# Substitutions in a minibinder against a GNAT acetyltransferase

The target is an acetyltransferase (GNAT) family protein from Actinomycetes.

Target sequence: MAERLRGHSLFWATARLETELVGFVNVLGDGGLHAILMDTCVSPRRQGLGTGTRLVDTAAQEARRRGCRWLHVDYDPPLAAFYENGCGMSPTSAALLDLGSASKAARVSHPSHGLPGTQ

Starting binder: MIELEIFDKISKEILSDGKLYIVIEGKKITDEGEEPIKLIFPANPTSPEEIEQFKLYKKFVKEIGKLLEEEVNFII

Computed backbone of the complex, before any changes:
């Protein structure tokens, strides 16, 4: 954990209740206009109480202060309401390639939707 | 009473005593503004006091891993 934060993180944020760590978010960046939220988590006992929204808002304000224009996140469908409604993020098209697959051929399938018909 | 902190640097620095330290820098976010934070831990503890300070660094990193449900390995 510490080596990843030292070598690859733009910054990270913590939320504490008294002395207890109850929330964490990691933010990646490449020195350009984009920042990426990674590893957002909130203690189960603090979920639904606004801690996650405060973490993301704090990270967004700090990324903005550092000159970032866009804050990105990739999330599973159950978290859509949290990020889209709670944090005000706009959904976009994105894709993942599983680099840990045992497949011999890392073949990228052609998307079957969302492309304008080029004749 | 949720306290928010931002950290942006973990470095190894040789300080004025010639010893290597782990330095973690950031800030605390309060309603009144931002307060700087600088945490300094011995990288190669040799005295009982330095060993106790290094235990605090290990705890700091380990609790993040516990929240993420991962064991944290100390990599210096």
């Amino acid at each position: 954990m510490a080596e990843r934060l030292r070598g690859h993180s733009l910054f990270w944020a913590t939320a504490r209740l008294e002395t207890e760590l109850v929330g964490f978010v990691n933010v990646l960046g490449d020195g350009g206009l984009h920042a990426i939220l990674m590893d957002t988590c909130v203690s189960p006992r603090r979920q639904g109480l606004g801690t996650g929204t405060r973490l993301v808002d704090t990270a967004a304000q700090e990324a903005r202060r550092r000159g970032c224009r866009w804050l990105h996140v990739d999330y599973d469908p159950p978290l859509a309401a949290f990020y889209e409604n709670g944090c005000g993020m706009s959904p976009t098209s994105a894709a993942l390639l599983d680099l840990g697959s045992a497949s011999k051929a890392a073949r990228v399938s052609h998307p079957s939707h969302g492309l304008p018909g080029t004749q | 009473m949720i306290e928010l902190e931002i950290f942006d640097k973990i470095s190894k620095e040789i300080l004025s005593d010639g010893k290597l330290y782990i330095v973690i820098e950031g800030k605390k976010i309060t309603d009144e503004g931002e307060e700087p934070i600088k945490l300094i831990f011995p990288a190669n503890p040799t005295s009982p006091e330095e060993i106790e300070q290094f235990k605090l660094y290990k705890k700091f990193v380990k609790e993040i891993g516990k929240l993420l449900e991962e064991e944290v390995n100390f990599i210096i």

All structures and binding outcomes here are computed predictions, not measurements.

## Mutant 1

Together, p.Ile6Leu and p.Leu67Asp rank far lower than the starting binder, which remains the parent, or best design so far. Binder Ile6 rests against target Phe11, Thr58 and Glu62, and helical Leu67 against target Leu21, Gly23, Cys41 and Ser43. The mutant cannot be placed reliably. Burying aspartate's charge is a plausible cause, but neither substitution is isolated.

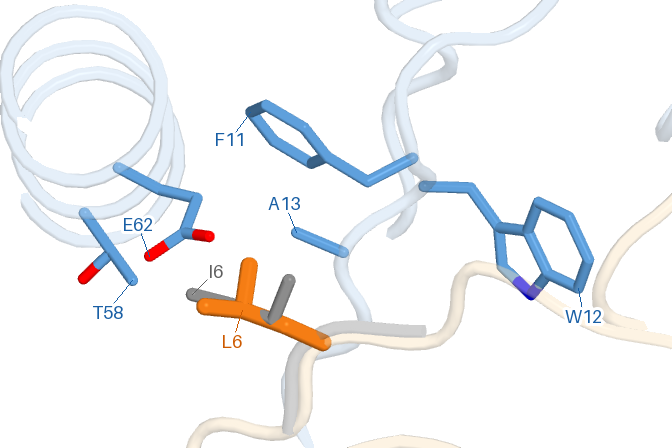
p.Ile6Leu (old side chain gray, new orange) with target Phe11, Thr58 and Glu62 (blue). Throughout, dashed lines are the polar contacts of just the one model drawn; the text counts only contacts that most of the models share.

## Mutant 2

The pair p.Asp8Tyr and p.Phe74Tyr is predicted to be beneficial and is carried forward. On the binder's first strand, Tyr8 gives up aspartate's salt bridge to target Arg66 but still lies against that arginine and Phe11. Loop residue Tyr74 grazes target Leu79, where phenylalanine has no lasting contact. These contacts do not clearly explain the gain.

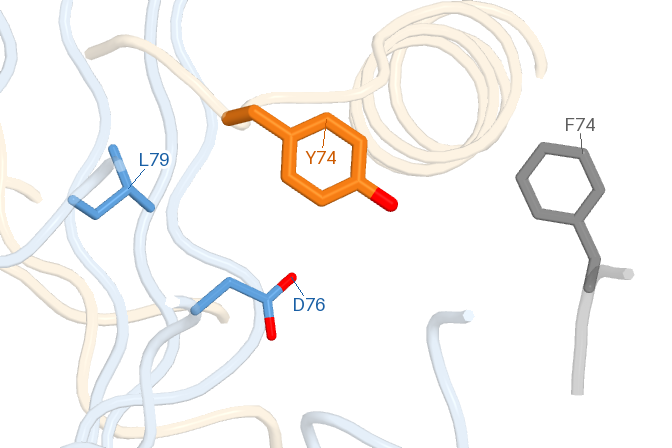
p.Phe74Tyr near target Asp76 and Leu79, with the old binder overlaid on the new pose.

## Mutant 3

With p.Leu4Ile, p.Tyr8Asn, p.Ile64Tyr and p.Gly65Ser, the modelled interaction gets weaker. In the binder's helix, Tyr64 reaches further than isoleucine and hydrogen-bonds to target Trp12, while Ser65, like glycine, only brushes target Met1. However, Asn8 loosens from target Phe11 and Arg66, and binder Glu34 loses its salt bridge to target Arg65. These losses may outweigh the gains.

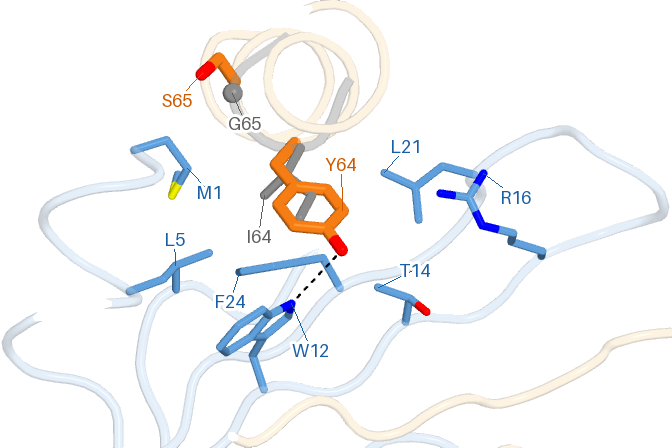
p.Ile64Tyr and p.Gly65Ser with target Met1, Trp12, Leu21 and Phe24.

## Mutant 4

Alone, p.Glu5Phe ranks higher and gives the new parent. This strand position keeps its backbone hydrogen bond to target Thr14 and now also lies against target Arg16, while binder Ile6 picks up target Ala13. Aromatic rings pair well with arginine's flat, charged end, which may explain the improvement.

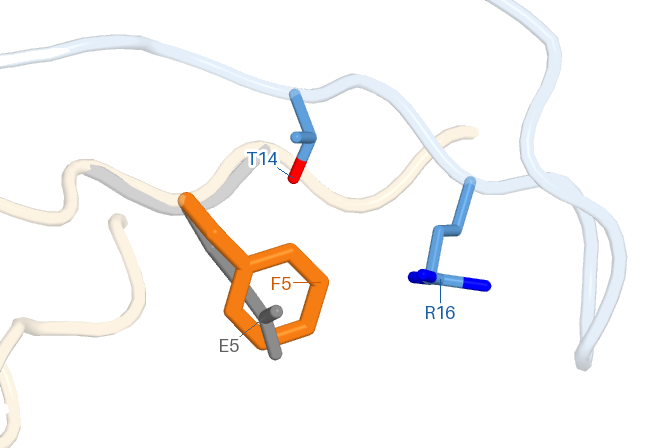
p.Glu5Phe with target Thr14 and Arg16.

## Mutant 5

Combining p.Ile2Trp and p.Ile76His is predicted to be deleterious. Near the binder's N terminus, Trp2 trades target Arg46 for Val22, Leu49 and Thr51. At the C terminus, isoleucine's contacts with target Thr40, Leu79 and Phe82 give way to histidine's faint touch on target Asp76. Leaving that largely hydrophobic patch may be the cost.

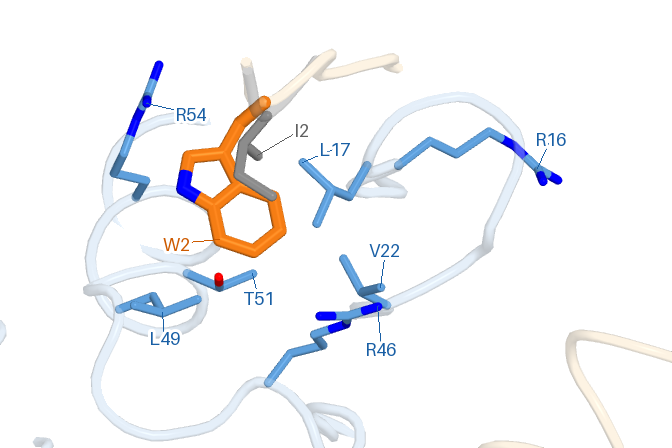
p.Ile2Trp with target Leu17, Val22, Leu49 and Arg54.

## Mutant 6

The single substitution p.Ile6Ala weakens the modelled interaction. Isoleucine fills the space among target Phe11, Ala13, Thr58 and Glu62, whereas alanine makes only glancing contacts. A methyl group is probably too small to bury this surface.

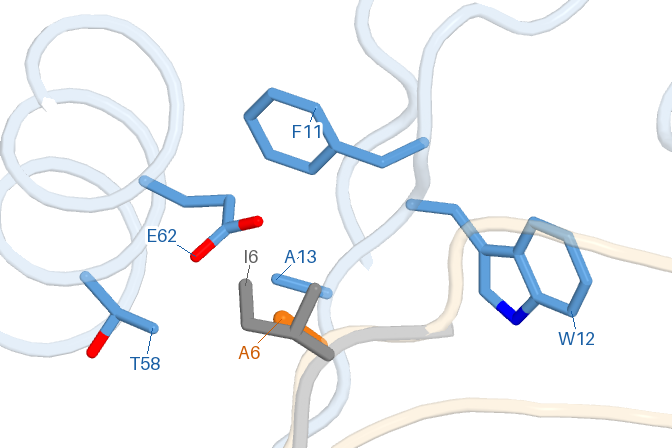
p.Ile6Ala with target Phe11, Ala13, Thr58 and Glu62.

## Mutant 7

A mutant carrying p.Tyr8Phe, p.Glu34Asn, p.Glu63Phe and p.Ile76Val ranks far lower. Replacing binder Glu34 and Glu63 removes their salt bridges to target Arg65 and Arg16, respectively, and Phe8 only skims tyrosine's site. The shorter Val76 gains a backbone hydrogen bond to target Gly48 but leaves target Thr40 and Leu79. Lost charge pairing and packing may both contribute, although binder Glu3 now pairs with target Arg16.

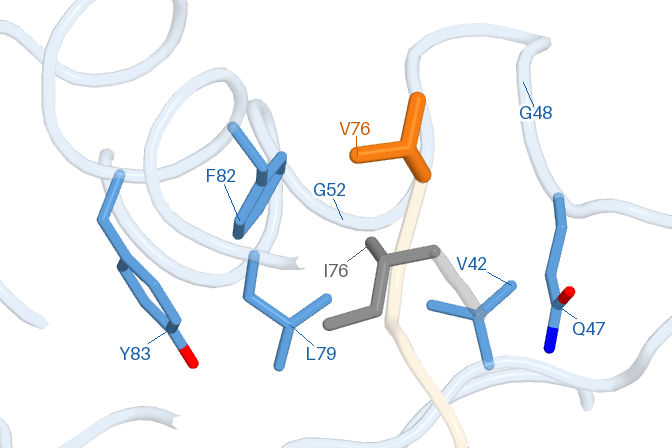
p.Ile76Val with target Gly48, Leu79 and Phe82.

## Mutant 8

Introducing p.Tyr8Val with p.Ile64Leu is predicted to be severely damaging. Valine hardly reaches target Phe11 and Arg66. Leu64 retains isoleucine's partners, target Met1, Leu21 and Phe24, but nearby binder Val61 loses target Met1 and Ala2, and binder Leu68 loses target Asp39. Both strand and helix appear less well seated.

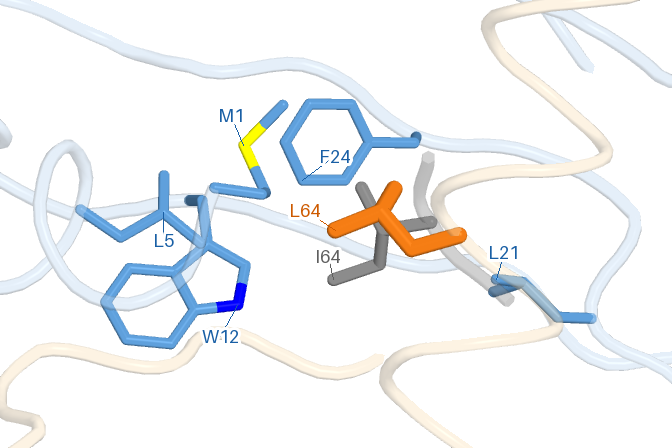
p.Ile64Leu with target Met1, Leu21 and Phe24.

## Mutant 9

After p.Leu4Gln, p.Ile6Met, p.Glu63Thr and p.Glu71Gln, the modelled interaction gets much weaker. Binder Gln4 loses target Ala15 and Leu55, Met6 loses target Ala13, and Thr63 cannot form the salt bridge to target Arg16. New hydrogen bonds, from Gln4 to target Thr58 and from Gln71 to the backbone of target Val42, apparently fail to compensate.

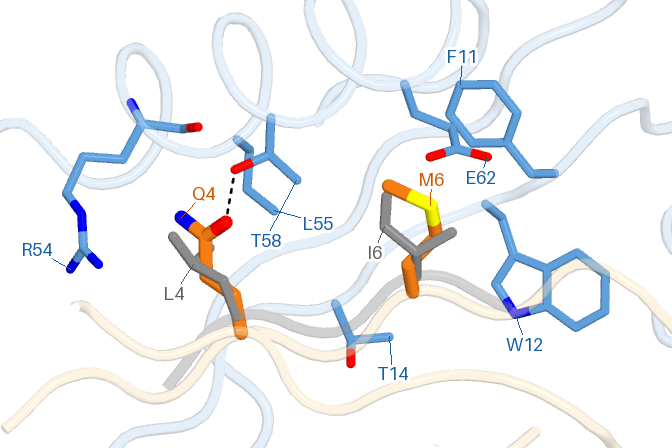
p.Ile6Met and p.Leu4Gln with target Phe11, Arg54, Leu55 and Thr58.

## Mutant 10

The set p.Leu4Ile, p.Tyr8Asp, p.Leu68Ile and p.Glu71Asn is predicted to be neutral, so the parent stays. Binder Ile4 and Ile68 keep the leucines' partners, adding target Thr58 and Met1, respectively. Asp8 restores the salt bridge to target Arg66, and position 71 moves from target Cys41 to Val42 and Pro44. Binder Ile6 loses target Ala13, so gains and losses may cancel.

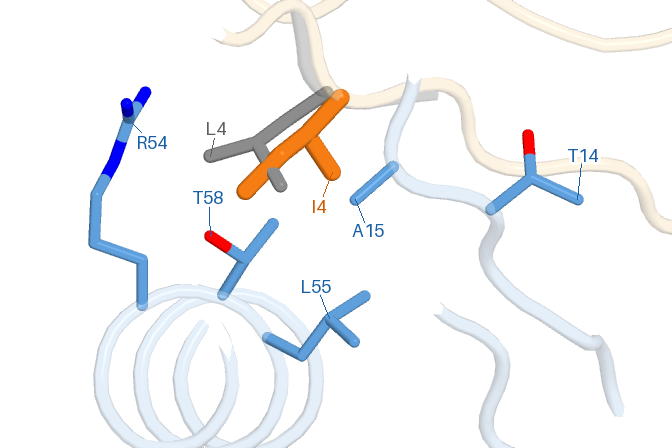
p.Leu4Ile with target Ala15, Arg54, Leu55 and Thr58.

## Mutant 11

By itself, p.Leu4Tyr ranks about level with the parent and is not kept. Tyrosine meets target Ala15, Arg54 and Leu55 just as leucine does, though binder Ile2 loses target Arg54. The site seems to accept a ring without rewarding it.

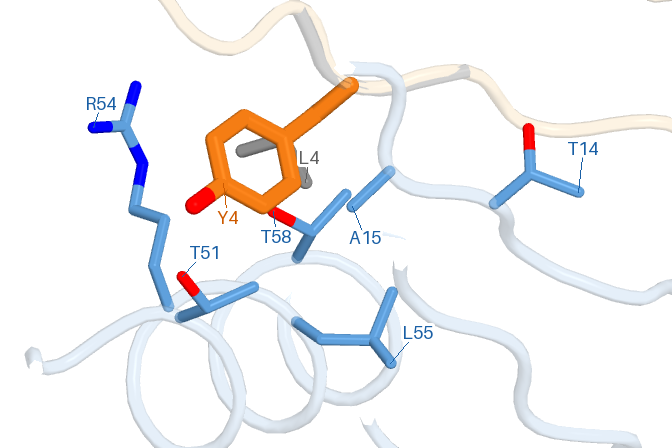
p.Leu4Tyr with target Ala15, Arg54 and Leu55.

## Mutant 12

Jointly, p.Phe5Trp, p.Ile6Tyr, p.Lys27His and p.Leu68Arg are predicted to be strongly deleterious. The binder shifts: Trp5 loses the backbone hydrogen bond to target Thr14, and Tyr6 retains only target Phe11. Second-strand His27 lacks lysine's salt bridge to target Glu62, and Arg68 leaves target Phe24, Asp39 and Cys41. Crowding along the strand and charge at a helix packing site are plausible causes.

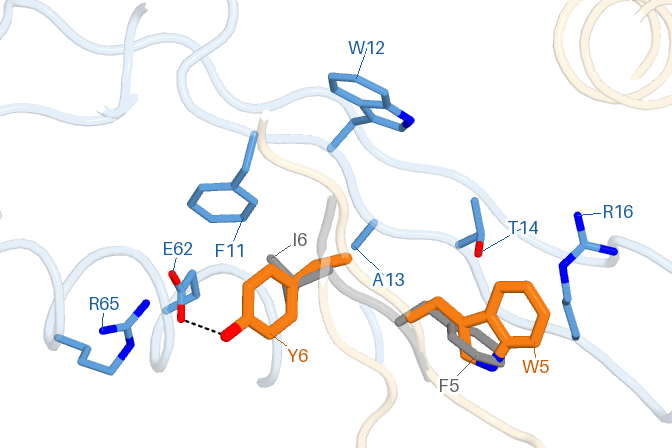
p.Ile6Tyr and p.Phe5Trp with target Phe11, Thr14, Arg16 and Glu62.

## Mutant 13

With p.Val61Ile, p.Ile64Pro, p.Leu68Ile and p.Glu71Asn, the modelled interaction gets stronger, and all four enter the parent. Binder positions 61 and 64 lose target Met1 but keep their other partners, and Ile68 matches leucine's contacts. In the following loop, Asn71 exchanges target Cys41 for Pro44 and hydrogen-bonds to target Gln47 and the Val42 backbone. Its amide may anchor the loop, though this mutant cannot separate the contributions.

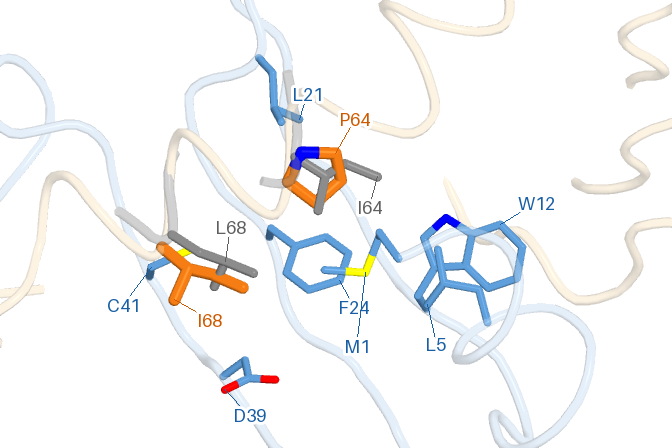
p.Leu68Ile and p.Ile64Pro with target Leu21, Phe24, Asp39 and Cys41.

## Mutant 14

The reversion p.Asn71Glu ranks lower. Glutamate keeps none of asparagine's contacts, binder Ile75 loses its backbone hydrogen bond to target Gln47, and binder Ile76 leaves target Thr40 and Val42. This isolates a contribution from Asn71. Unlike a carboxylate, its amide can donate hydrogen bonds, which probably steadies the whole tail.

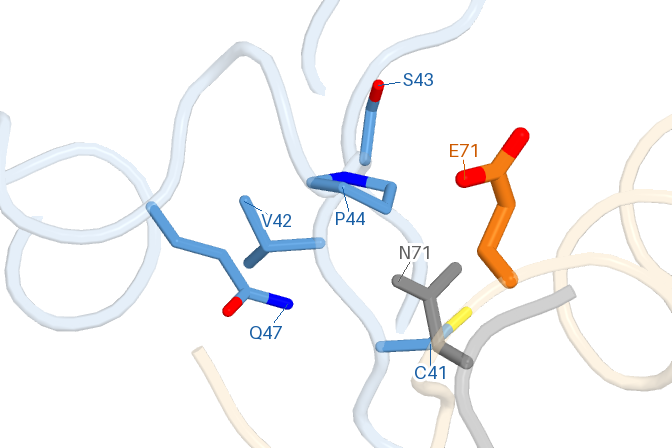
p.Asn71Glu with target Val42, Pro44 and Gln47.

## Mutant 15

On its own, p.Phe5Pro is predicted to be highly damaging. No reliable binding arrangement emerges. Phenylalanine lies against target Arg16 and pairs its backbone with target Thr14. Proline lacks both the aromatic ring and a backbone NH, so it probably disrupts the strand pairing.

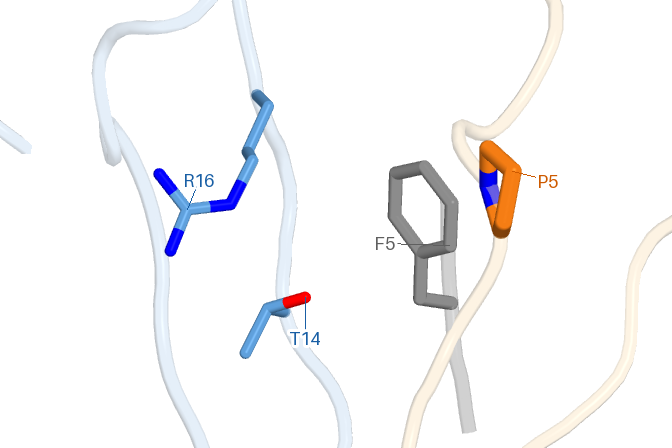
p.Phe5Pro overlaid on the parent's pose, with target Thr14 and Arg16.

## Mutant 16

The substitutions p.Glu3Asp and p.Ile61Leu are predicted to be tolerated, without gain, and are not kept. Binder Asp3 preserves the backbone hydrogen bond to target Arg16, while Leu61 touches target Arg6 as well as Ala2. The binder's tail gains some contacts and loses others, with no apparent net effect.

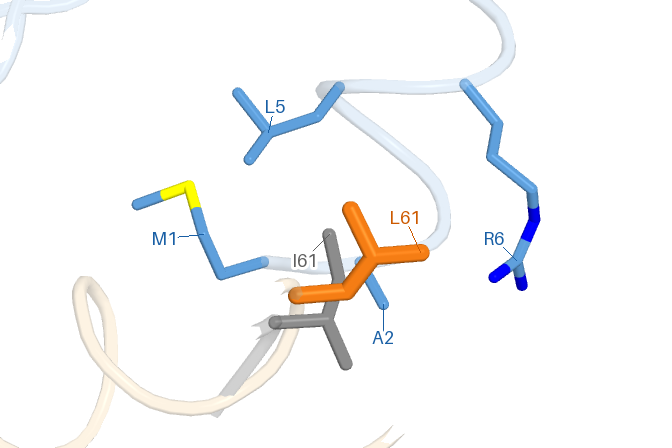
p.Ile61Leu with target Ala2 and Arg6.

## Final design

Mutant 13 is the best overall and ranks far higher than the start. It carries p.Glu5Phe, p.Asp8Tyr, p.Val61Ile, p.Ile64Pro, p.Leu68Ile, p.Glu71Asn and p.Phe74Tyr.

Final binder: MIELFIFYKISKEILSDGKLYIVIEGKKITDEGEEPIKLIFPANPTSPEEIEQFKLYKKFIKEPGKLIEENVNYII

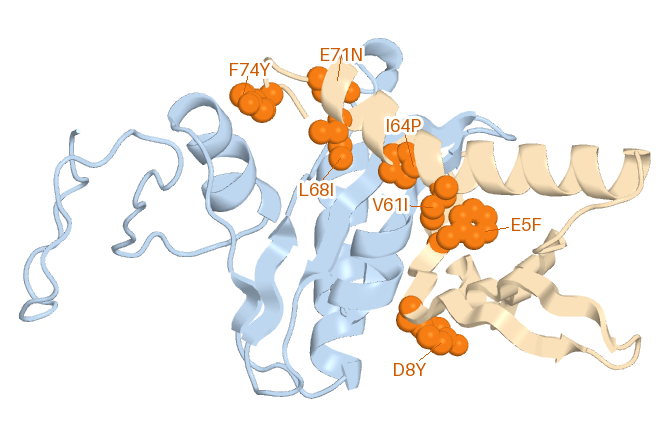
The final complex, with the target pale blue, the binder pale orange and substituted side chains as orange spheres.

## What this target wants

The predictions favor a binder strand whose positions 3, 5 and 7 pair with the backbone of target Arg16, Thr14 and Trp12. Along it, they prefer leucine or tyrosine at 4, phenylalanine at 5 and a substantial hydrophobic residue, isoleucine, at 6. Tyrosine or aspartate appears to suit position 8.

On the helix, favored designs present nonpolar side chains at 61, 64, 67 and 68 to target Ala2, Leu21, Phe24 and Cys41. Beyond it, binder Asn71 supplies hydrogen bonds and Ile76 covers target Leu79 and Phe82. Binder Lys27, Glu34 and Glu63 form salt bridges to target Glu62, Arg65 and Arg16, respectively.

Single substitutions argue against proline at 5, alanine at 6 and glutamate at 71. Less certainly, combined mutants argue against polar residues at 4 or 76, charges at 67 or 68, larger rings at 5 and 6, and removing those salt bridges.